The target was the UPF0235 protein DMG05_04450 from an Acidobacteriota bacterium: MSARVLTKPQGLSISVKVVPGASKTVIVGFEGDFVKIRLAAPPVDGKANRELIDYISKLLSVPKSKVHIQSGLTSKRKVILIENDDGTKLREILSSFESTEPVKRS

The starting design was a 73-residue helical minibinder: SEEEEARDLELLQRIAKEQAEKTTDAGAAERLFEEAVRQFRRERGGARLSADSLEMARNYFRFQFRQHMARQQ

Modelled complex:
Amino acid sequence: MSARVLTKPQGLSISVKVVPGASKTVIVGFEGDFVKIRLAAPPVDGKANRELIDYISKLLSVPKSKVHIQSGLTSKRKVILIENDDGTKLREILSSFESTEPVKRS
Amino acid sequence: SEEEEARDLELLQRIAKEQAEKTTDAGAAERLFEEAVRQFRRERGGARLSADSLEMARNYFRFQFRQHMARQQ
Repeated sequence: MSARVLTKPQGLSISVKVVPGASKTVIVGFEGDFVKIRLAAPPVDGKANRELIDYISKLLSVPKSKVHIQSGLTSKRKVILIENDDGTKLREILSSFESTEPVKRS
Repeated sequence: SEEEEARDLELLQRIAKEQAEKTTDAGAAERLFEEAVRQFRRERGGARLSADSLEMARNYFRFQFRQHMARQQ
């Protein structure tokens, strides 16, 4: 509902939508309130969850042990939590995908 | 199947979360996670998760346990 990326006391929260059919895992932009990520795995299985954690860990240079799927283990729509991250690096990465503003609440 | 593994991981994480919520013993994290794994296996007829799934569950449990302990202070 709020921004796709939220900084919370426990860490950085990222709402993602995962899509199959990629040869490599990559962020491709936004879909509504979600960061859209193509996975090199089916989007709703254990390998997809591991692939996503590995990708986020490498992208943000954080240990895998600090990257968690907080919700959506069996869903294309997932919430990822990264411990002790303020979101600066992720927001910089995502700035290259901003072509229009998100839908305004008012 | 891989879909079953994702569901089983979700179940293990729910069981483990419930274990963490019942303690004030900051040193209990690893014991409680192992108890959660044993309960999961009893409920799922001896089902086994891959090493990667177990490590994901353990890492999330450790985080939740630390958060719970911090709220106790």

The site ran from a target helix bearing Asn49, Arg50 and Ile53, across the strands carrying His68, Gln70, Leu81 and Glu83, to a loop containing Leu73 and Thr74. The binder's first helix met that loop through Ala6, Leu9 and Glu10. Its third helix covered the rest through Asp52, Met56, Asn59, Tyr60, Phe63 and Arg66. All structures and changes in binding described here were predicted by computation, and none was measured. Each trial was built on the best design so far, the template, and compared with it.

The first trial combined E2M and N59W, and computed binding fell sharply. In the template, Glu2 had grazed the target's Asp45, Gly46 and Lys47, while Asn59 lay against its Ser65. The variant could not be placed reliably on the target. Tryptophan may have been too bulky beside Ser65, but the two substitutions could not be separated.

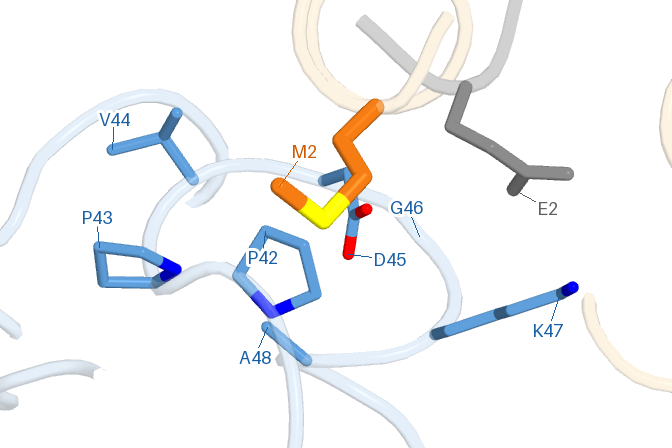
E2M by target residues Pro42 to Ala48, with the variant laid onto the earlier pose; old side chains are gray, new ones orange and target residues blue. Each close-up shows one of several predicted models, with close polar atoms joined by dashes; only those that persist from model to model count as bonds in the text.

E2D with L9Y was predicted to be very harmful. Asp2 hydrogen-bonded to the target's Thr74, and Tyr9 kept leucine's contact with Leu73 while bonding to the backbone of Ile69. However, the binder shifted, pulling Glu10 off Leu73, Asp52 off Arg50 and Asn59 off Ser65. The new bonds apparently did not pay for the lost packing.

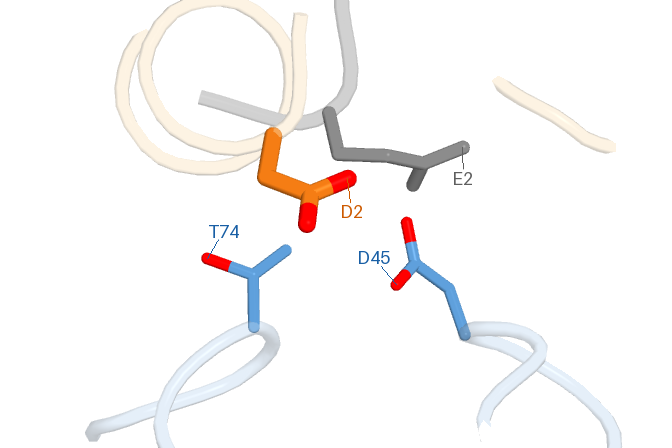
E2D with target Asp45 and Thr74, the old binder laid onto the new pose.

With E10D and R66Q, computed binding went down. Asp10 still touched the target's Leu73, as the longer glutamate had. Neutral Gln66, though, made no lasting contact where arginine had formed a salt bridge with the target's Glu83, which made the lost charge pair the likelier cause.

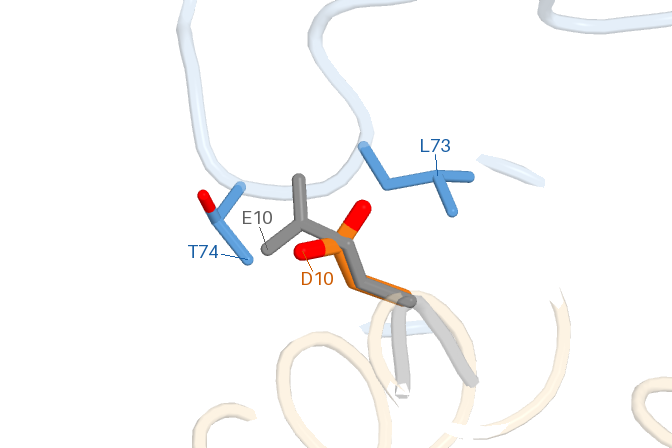
E10D with target Leu73 and Thr74.

Q13I and N59D also lowered computed binding. The binder docked differently: position 13 left the fringe of the target's Ile69 and Leu73 for Pro43 and Val44, and position 59 moved from Ser65 to Val19. With the whole arrangement changed, these contacts said little about how either residue suited the original site.

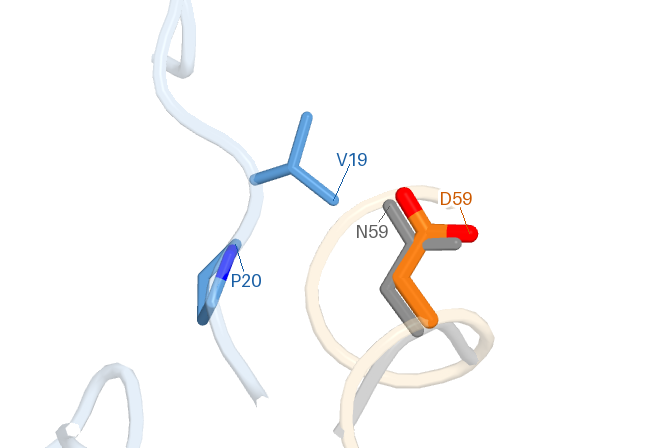
N59D with target Val19 and Pro20, the old binder laid onto the new pose.

Pairing A6L with R66I brought a steep drop in computed binding, and no dependable complex emerged. Ala6 had sat against the target's Thr74, where leucine may not have fitted. Isoleucine, meanwhile, could not replace Arg66's salt bridge to Glu83.

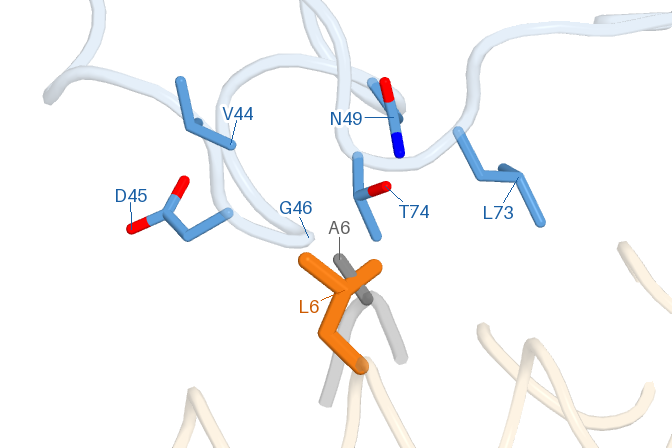
A6L with target Val44, Asp45, Gly46, Asn49, Leu73 and Thr74.

The next trial, Y60H with F63Q, was predicted to be harmful. His60 kept tyrosine's contact with the target's His68 but not with Gln70, and Gln63 stayed on His68, Leu81 and Glu83 but let go of Gln10. Smaller, more polar side chains probably covered this strand surface less well. Binder Asp52 also lost its salt bridge to Arg50, and new contacts from Glu2, Glu10 and Gln13 did not make up the difference.

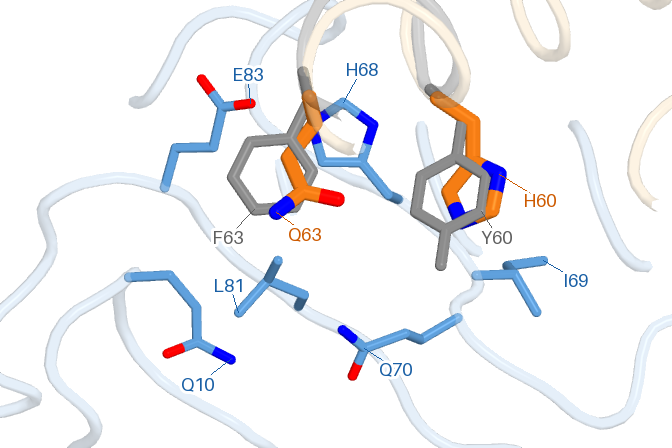
F63Q and Y60H with target Gln10, His68, Ile69, Gln70, Leu81 and Glu83.

With Q13R and E30K, computed binding went up. Gln13 had only brushed the target's Ile69 and Leu73, whereas Arg13 lay along Leu73 and hydrogen-bonded to the backbone of Ile69 and Gln70. Arginine suits such a strand edge, since its long stem can rest on a hydrophobic neighbor while its guanidinium group reaches exposed carbonyls. Position 30, in the second helix, stayed off the target, so Arg13 was the probable source of the gain. Both substitutions entered the template.

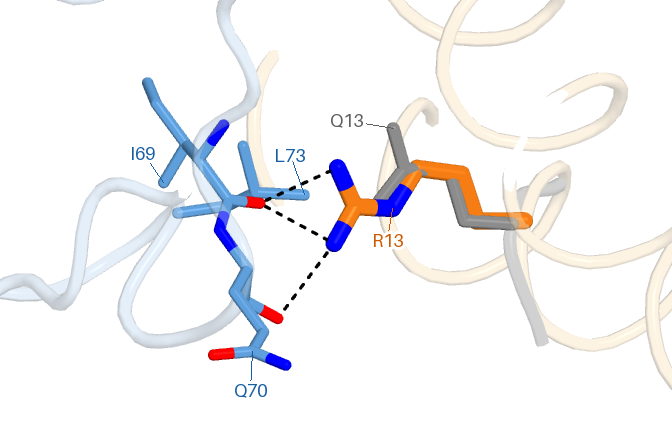
Q13R with target Ile69, Gln70 and Leu73.

E2L with E55D was predicted to be harmless, though no improvement, and the template stood. In this template Glu2 nestled against the target's Pro43, Val44 and Gly46 and bonded to the surrounding backbone, whereas Leu2 touched only Asp45. Asp55 formed a salt bridge with the target's Arg50, where Glu55 had held nothing steadily. Loss and gain may have cancelled, or neither mattered much.

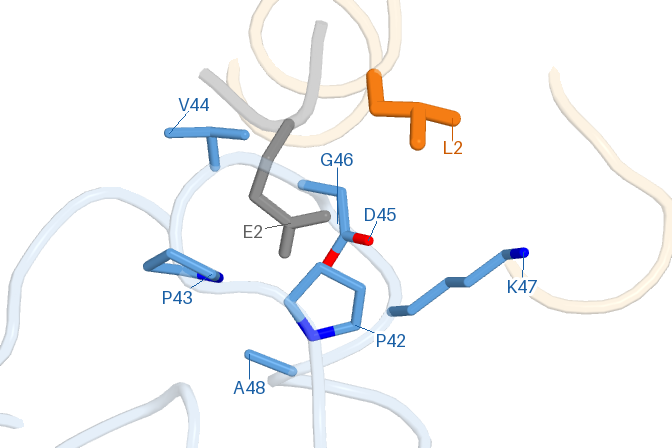
E2L with target residues Pro42 to Ala48.

Computed binding dropped steeply with A6H and F63N, and the binder's placement became uncertain. Histidine put a ring where little Ala6 had met the target's Thr74. Asparagine removed the ring with which Phe63 had covered the target's Gln10, His68, Leu81 and Glu83. Either could have upset the fit.

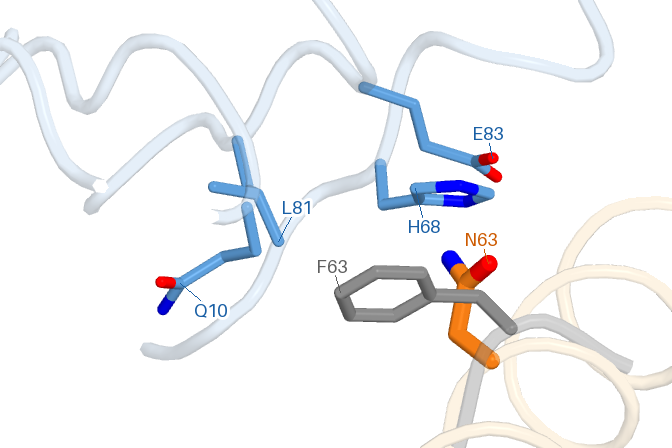
F63N with target Gln10, His68, Leu81 and Glu83, the variant laid onto the earlier pose.

E5V and N59E together were predicted to do considerable harm. Val5 stayed against the target's Asp45 without glutamate's charge repulsion but lost Gly46, and Glu59 still touched Ser65. Elsewhere, Arg13 lost its bond to Gln70, and Asp52 exchanged its salt bridge with Arg50 for a hydrogen bond involving backbone. The modest changes at the substituted positions did not themselves explain so large a fall.

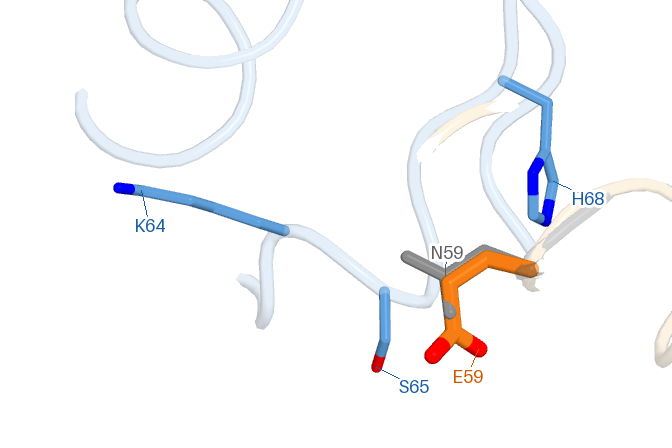
N59E with target Lys64, Ser65 and His68.

Introducing R13M and F63M sent computed binding far down. Met13 still rested on the target's Leu73 but could not donate arginine's hydrogen bonds, and Met63 kept phenylalanine's partners except Gln10, which binder Gln67 picked up. Met56 lost Asn49, and Tyr60 came away from His68 and Gln70. Hydrophobic bulk alone seemed insufficient to keep the helices seated.

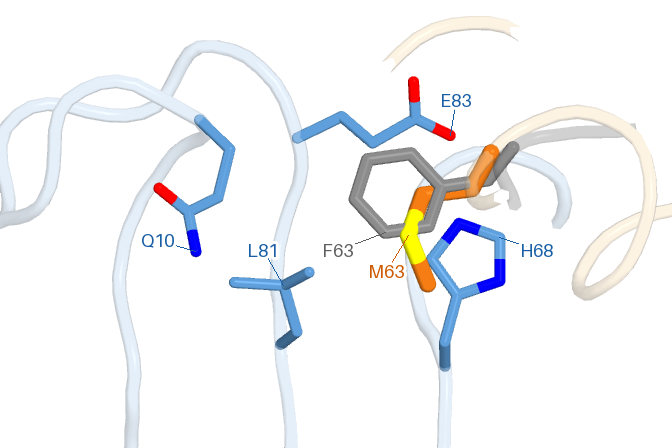
F63M with target Gln10, His68, Leu81 and Glu83.

R13Q with A26P was predicted to be harmful. Gln13 retained Leu73 and the bond to the target's Ile69 backbone, but not the bond to Gln70. Position 26, in a binder loop, remained away from the target. Glu2 and Glu10 gained polar contacts, while Asp52 lost its salt bridge, Met56 lost Asn49 and Tyr60 lost His68. Undoing the arginine was the simplest explanation.

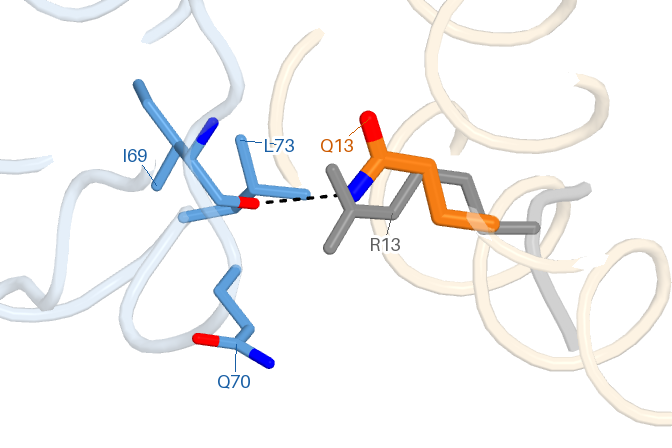
R13Q with target Ile69, Gln70 and Leu73.

When R13Q was paired with A28E, computed binding went down a long way. This time Gln13 kept only its contact with the target's Leu73. Although Gln67 reached the target's Gln10, Met56 lost Asn49 and Tyr60 lost both His68 and Gln70. Neither alanine nor glutamate at 28 engaged the target, so any part that substitution played was presumably indirect.

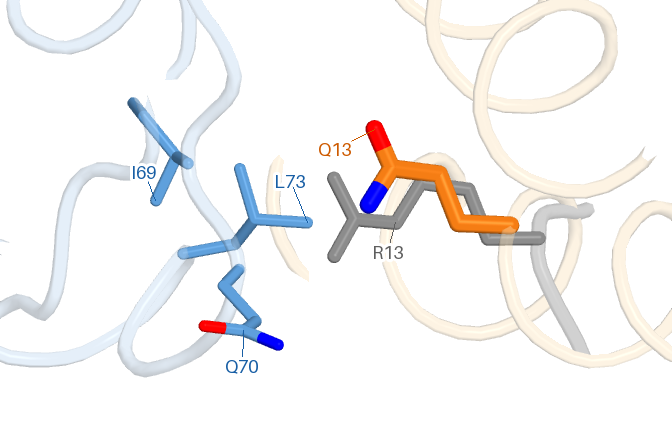
R13Q with target Ile69, Gln70 and Leu73.

A6I and E10F were predicted to be severely harmful, leaving no trustworthy docking arrangement. Ala6 had contacted the target's Thr74, and Glu10 had skimmed Leu73 and Thr74. Two bulky side chains a helical turn apart may have crowded that loop.

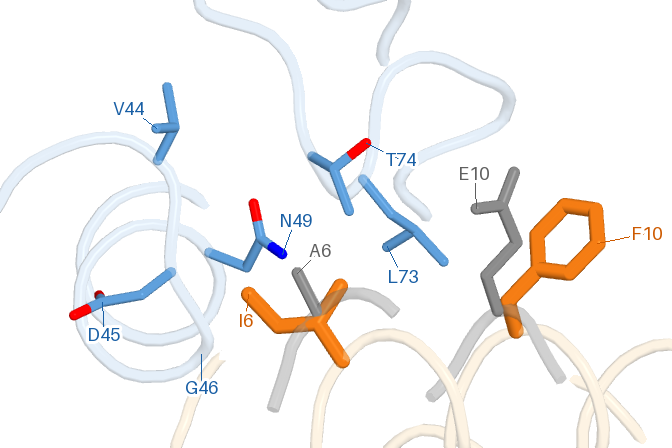
A6I and E10F with target Val44, Asp45, Gly46, Asn49, Leu73 and Thr74.

A large fall in computed binding followed A6R and M56G. Flexible Arg6 found room, adding the target's Leu73 to alanine's contact with Thr74, although Arg13 lost its bond to Gln70. Gly56 gave up all of methionine's packing against the target's Asn49, Arg50 and Ile53. Since glycine also tends to destabilize helices, it was the stronger suspect.

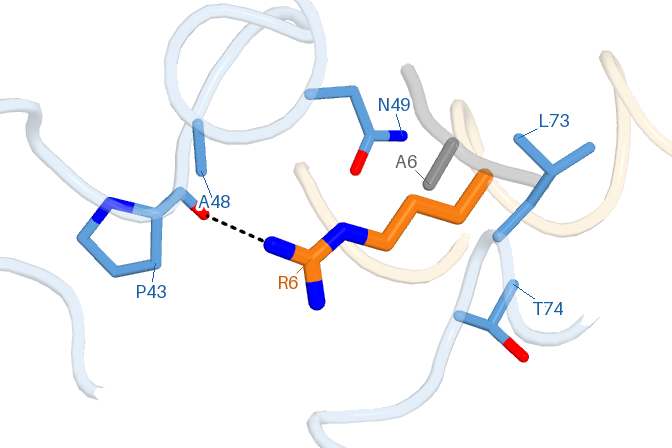
A6R with target Pro43, Ala48, Asn49, Leu73 and Thr74.

For S1Q with R13K, computed binding went down sharply. Position 1 only grazed the target's Asp45, before and after. Lys13 preserved the positive charge, the Leu73 contact and the bond to Ile69, but missed Gln70, and binder Tyr60 left His68 and Gln70. This suggested that arginine's broad, forked head mattered beyond its charge.

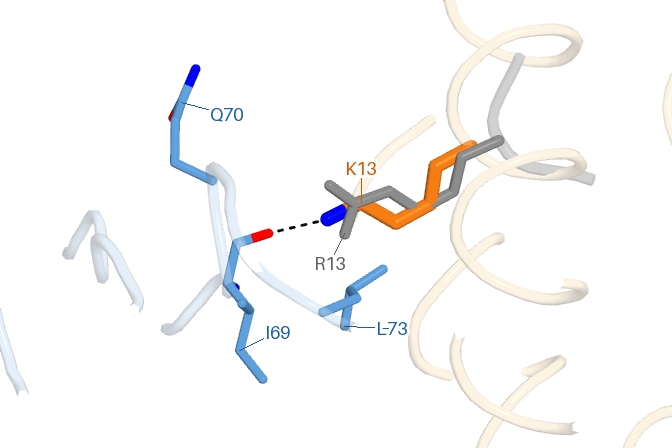
R13K with target Ile69, Gln70 and Leu73.

A6P with E55W was predicted to be helpful. Pro6 kept alanine's contact with the target's Thr74, staying compact where the larger replacements had all accompanied losses. Glu55 had made no stable contact, but Trp55 spread across the target's Arg50, Ile53, Lys64 and Ser65. An indole is well suited to covering isoleucine and the aliphatic stems of arginine and lysine, so this added surface probably drove the gain, although neither substitution was tested alone. Both were kept.

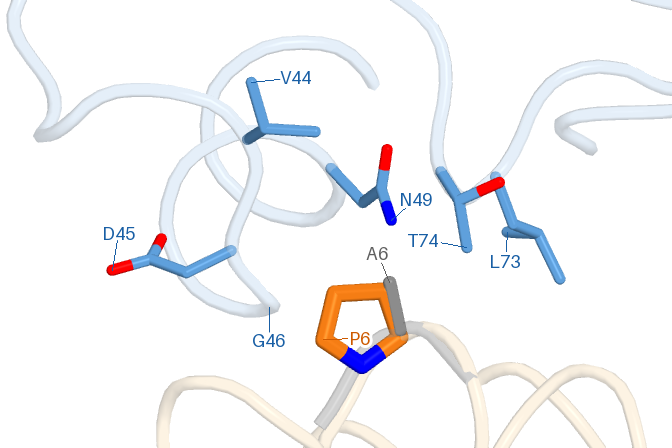
A6P with target Val44, Asp45, Gly46, Asn49, Leu73 and Thr74.

The best design overall thus carried A6P, Q13R, E30K and E55W. It had a confidently modelled interface and far better computed binding than the start: SEEEEPRDLELLRRIAKEQAEKTTDAGAAKRLFEEAVRQFRRERGGARLSADSLWMARNYFRFQFRQHMARQQ

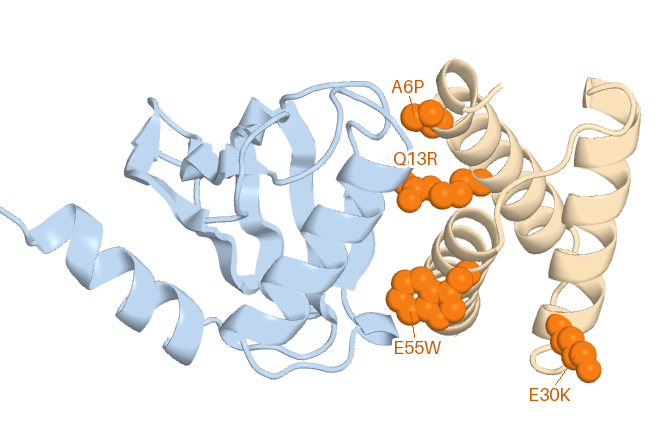
The whole final complex, target in pale blue and binder in pale orange, with side chains that differ from the start as orange spheres.

Because substitutions always came in pairs, the preferences at single positions remained inferences. On the binder's first helix, the predictions favored arginine at 13, resting on the target's Leu73 and bonding to the backbone of Ile69 and Gln70; glutamine, lysine and methionine all appeared in poorer designs. They also favored a compact residue at 6, alanine or proline, against Thr74, with Leu9 and Glu10 retained beside Leu73.

On the third helix, they favored broad packing: tryptophan at 55 and methionine at 56 over the target's Arg50 and Ile53, and the aromatic Tyr60 and Phe63 on the strands around His68. Small, neutral Asn59 stayed beside Ser65, and complementary charges flanked the patch, with Asp52 facing the target's Arg50 and Arg66 facing its Glu83. The changes to avoid, by these predictions, were bulk at 6, tryptophan or an acid at 59, glycine at 56, smaller or more polar residues at 60 and 63, and loss of the positive charge at 66.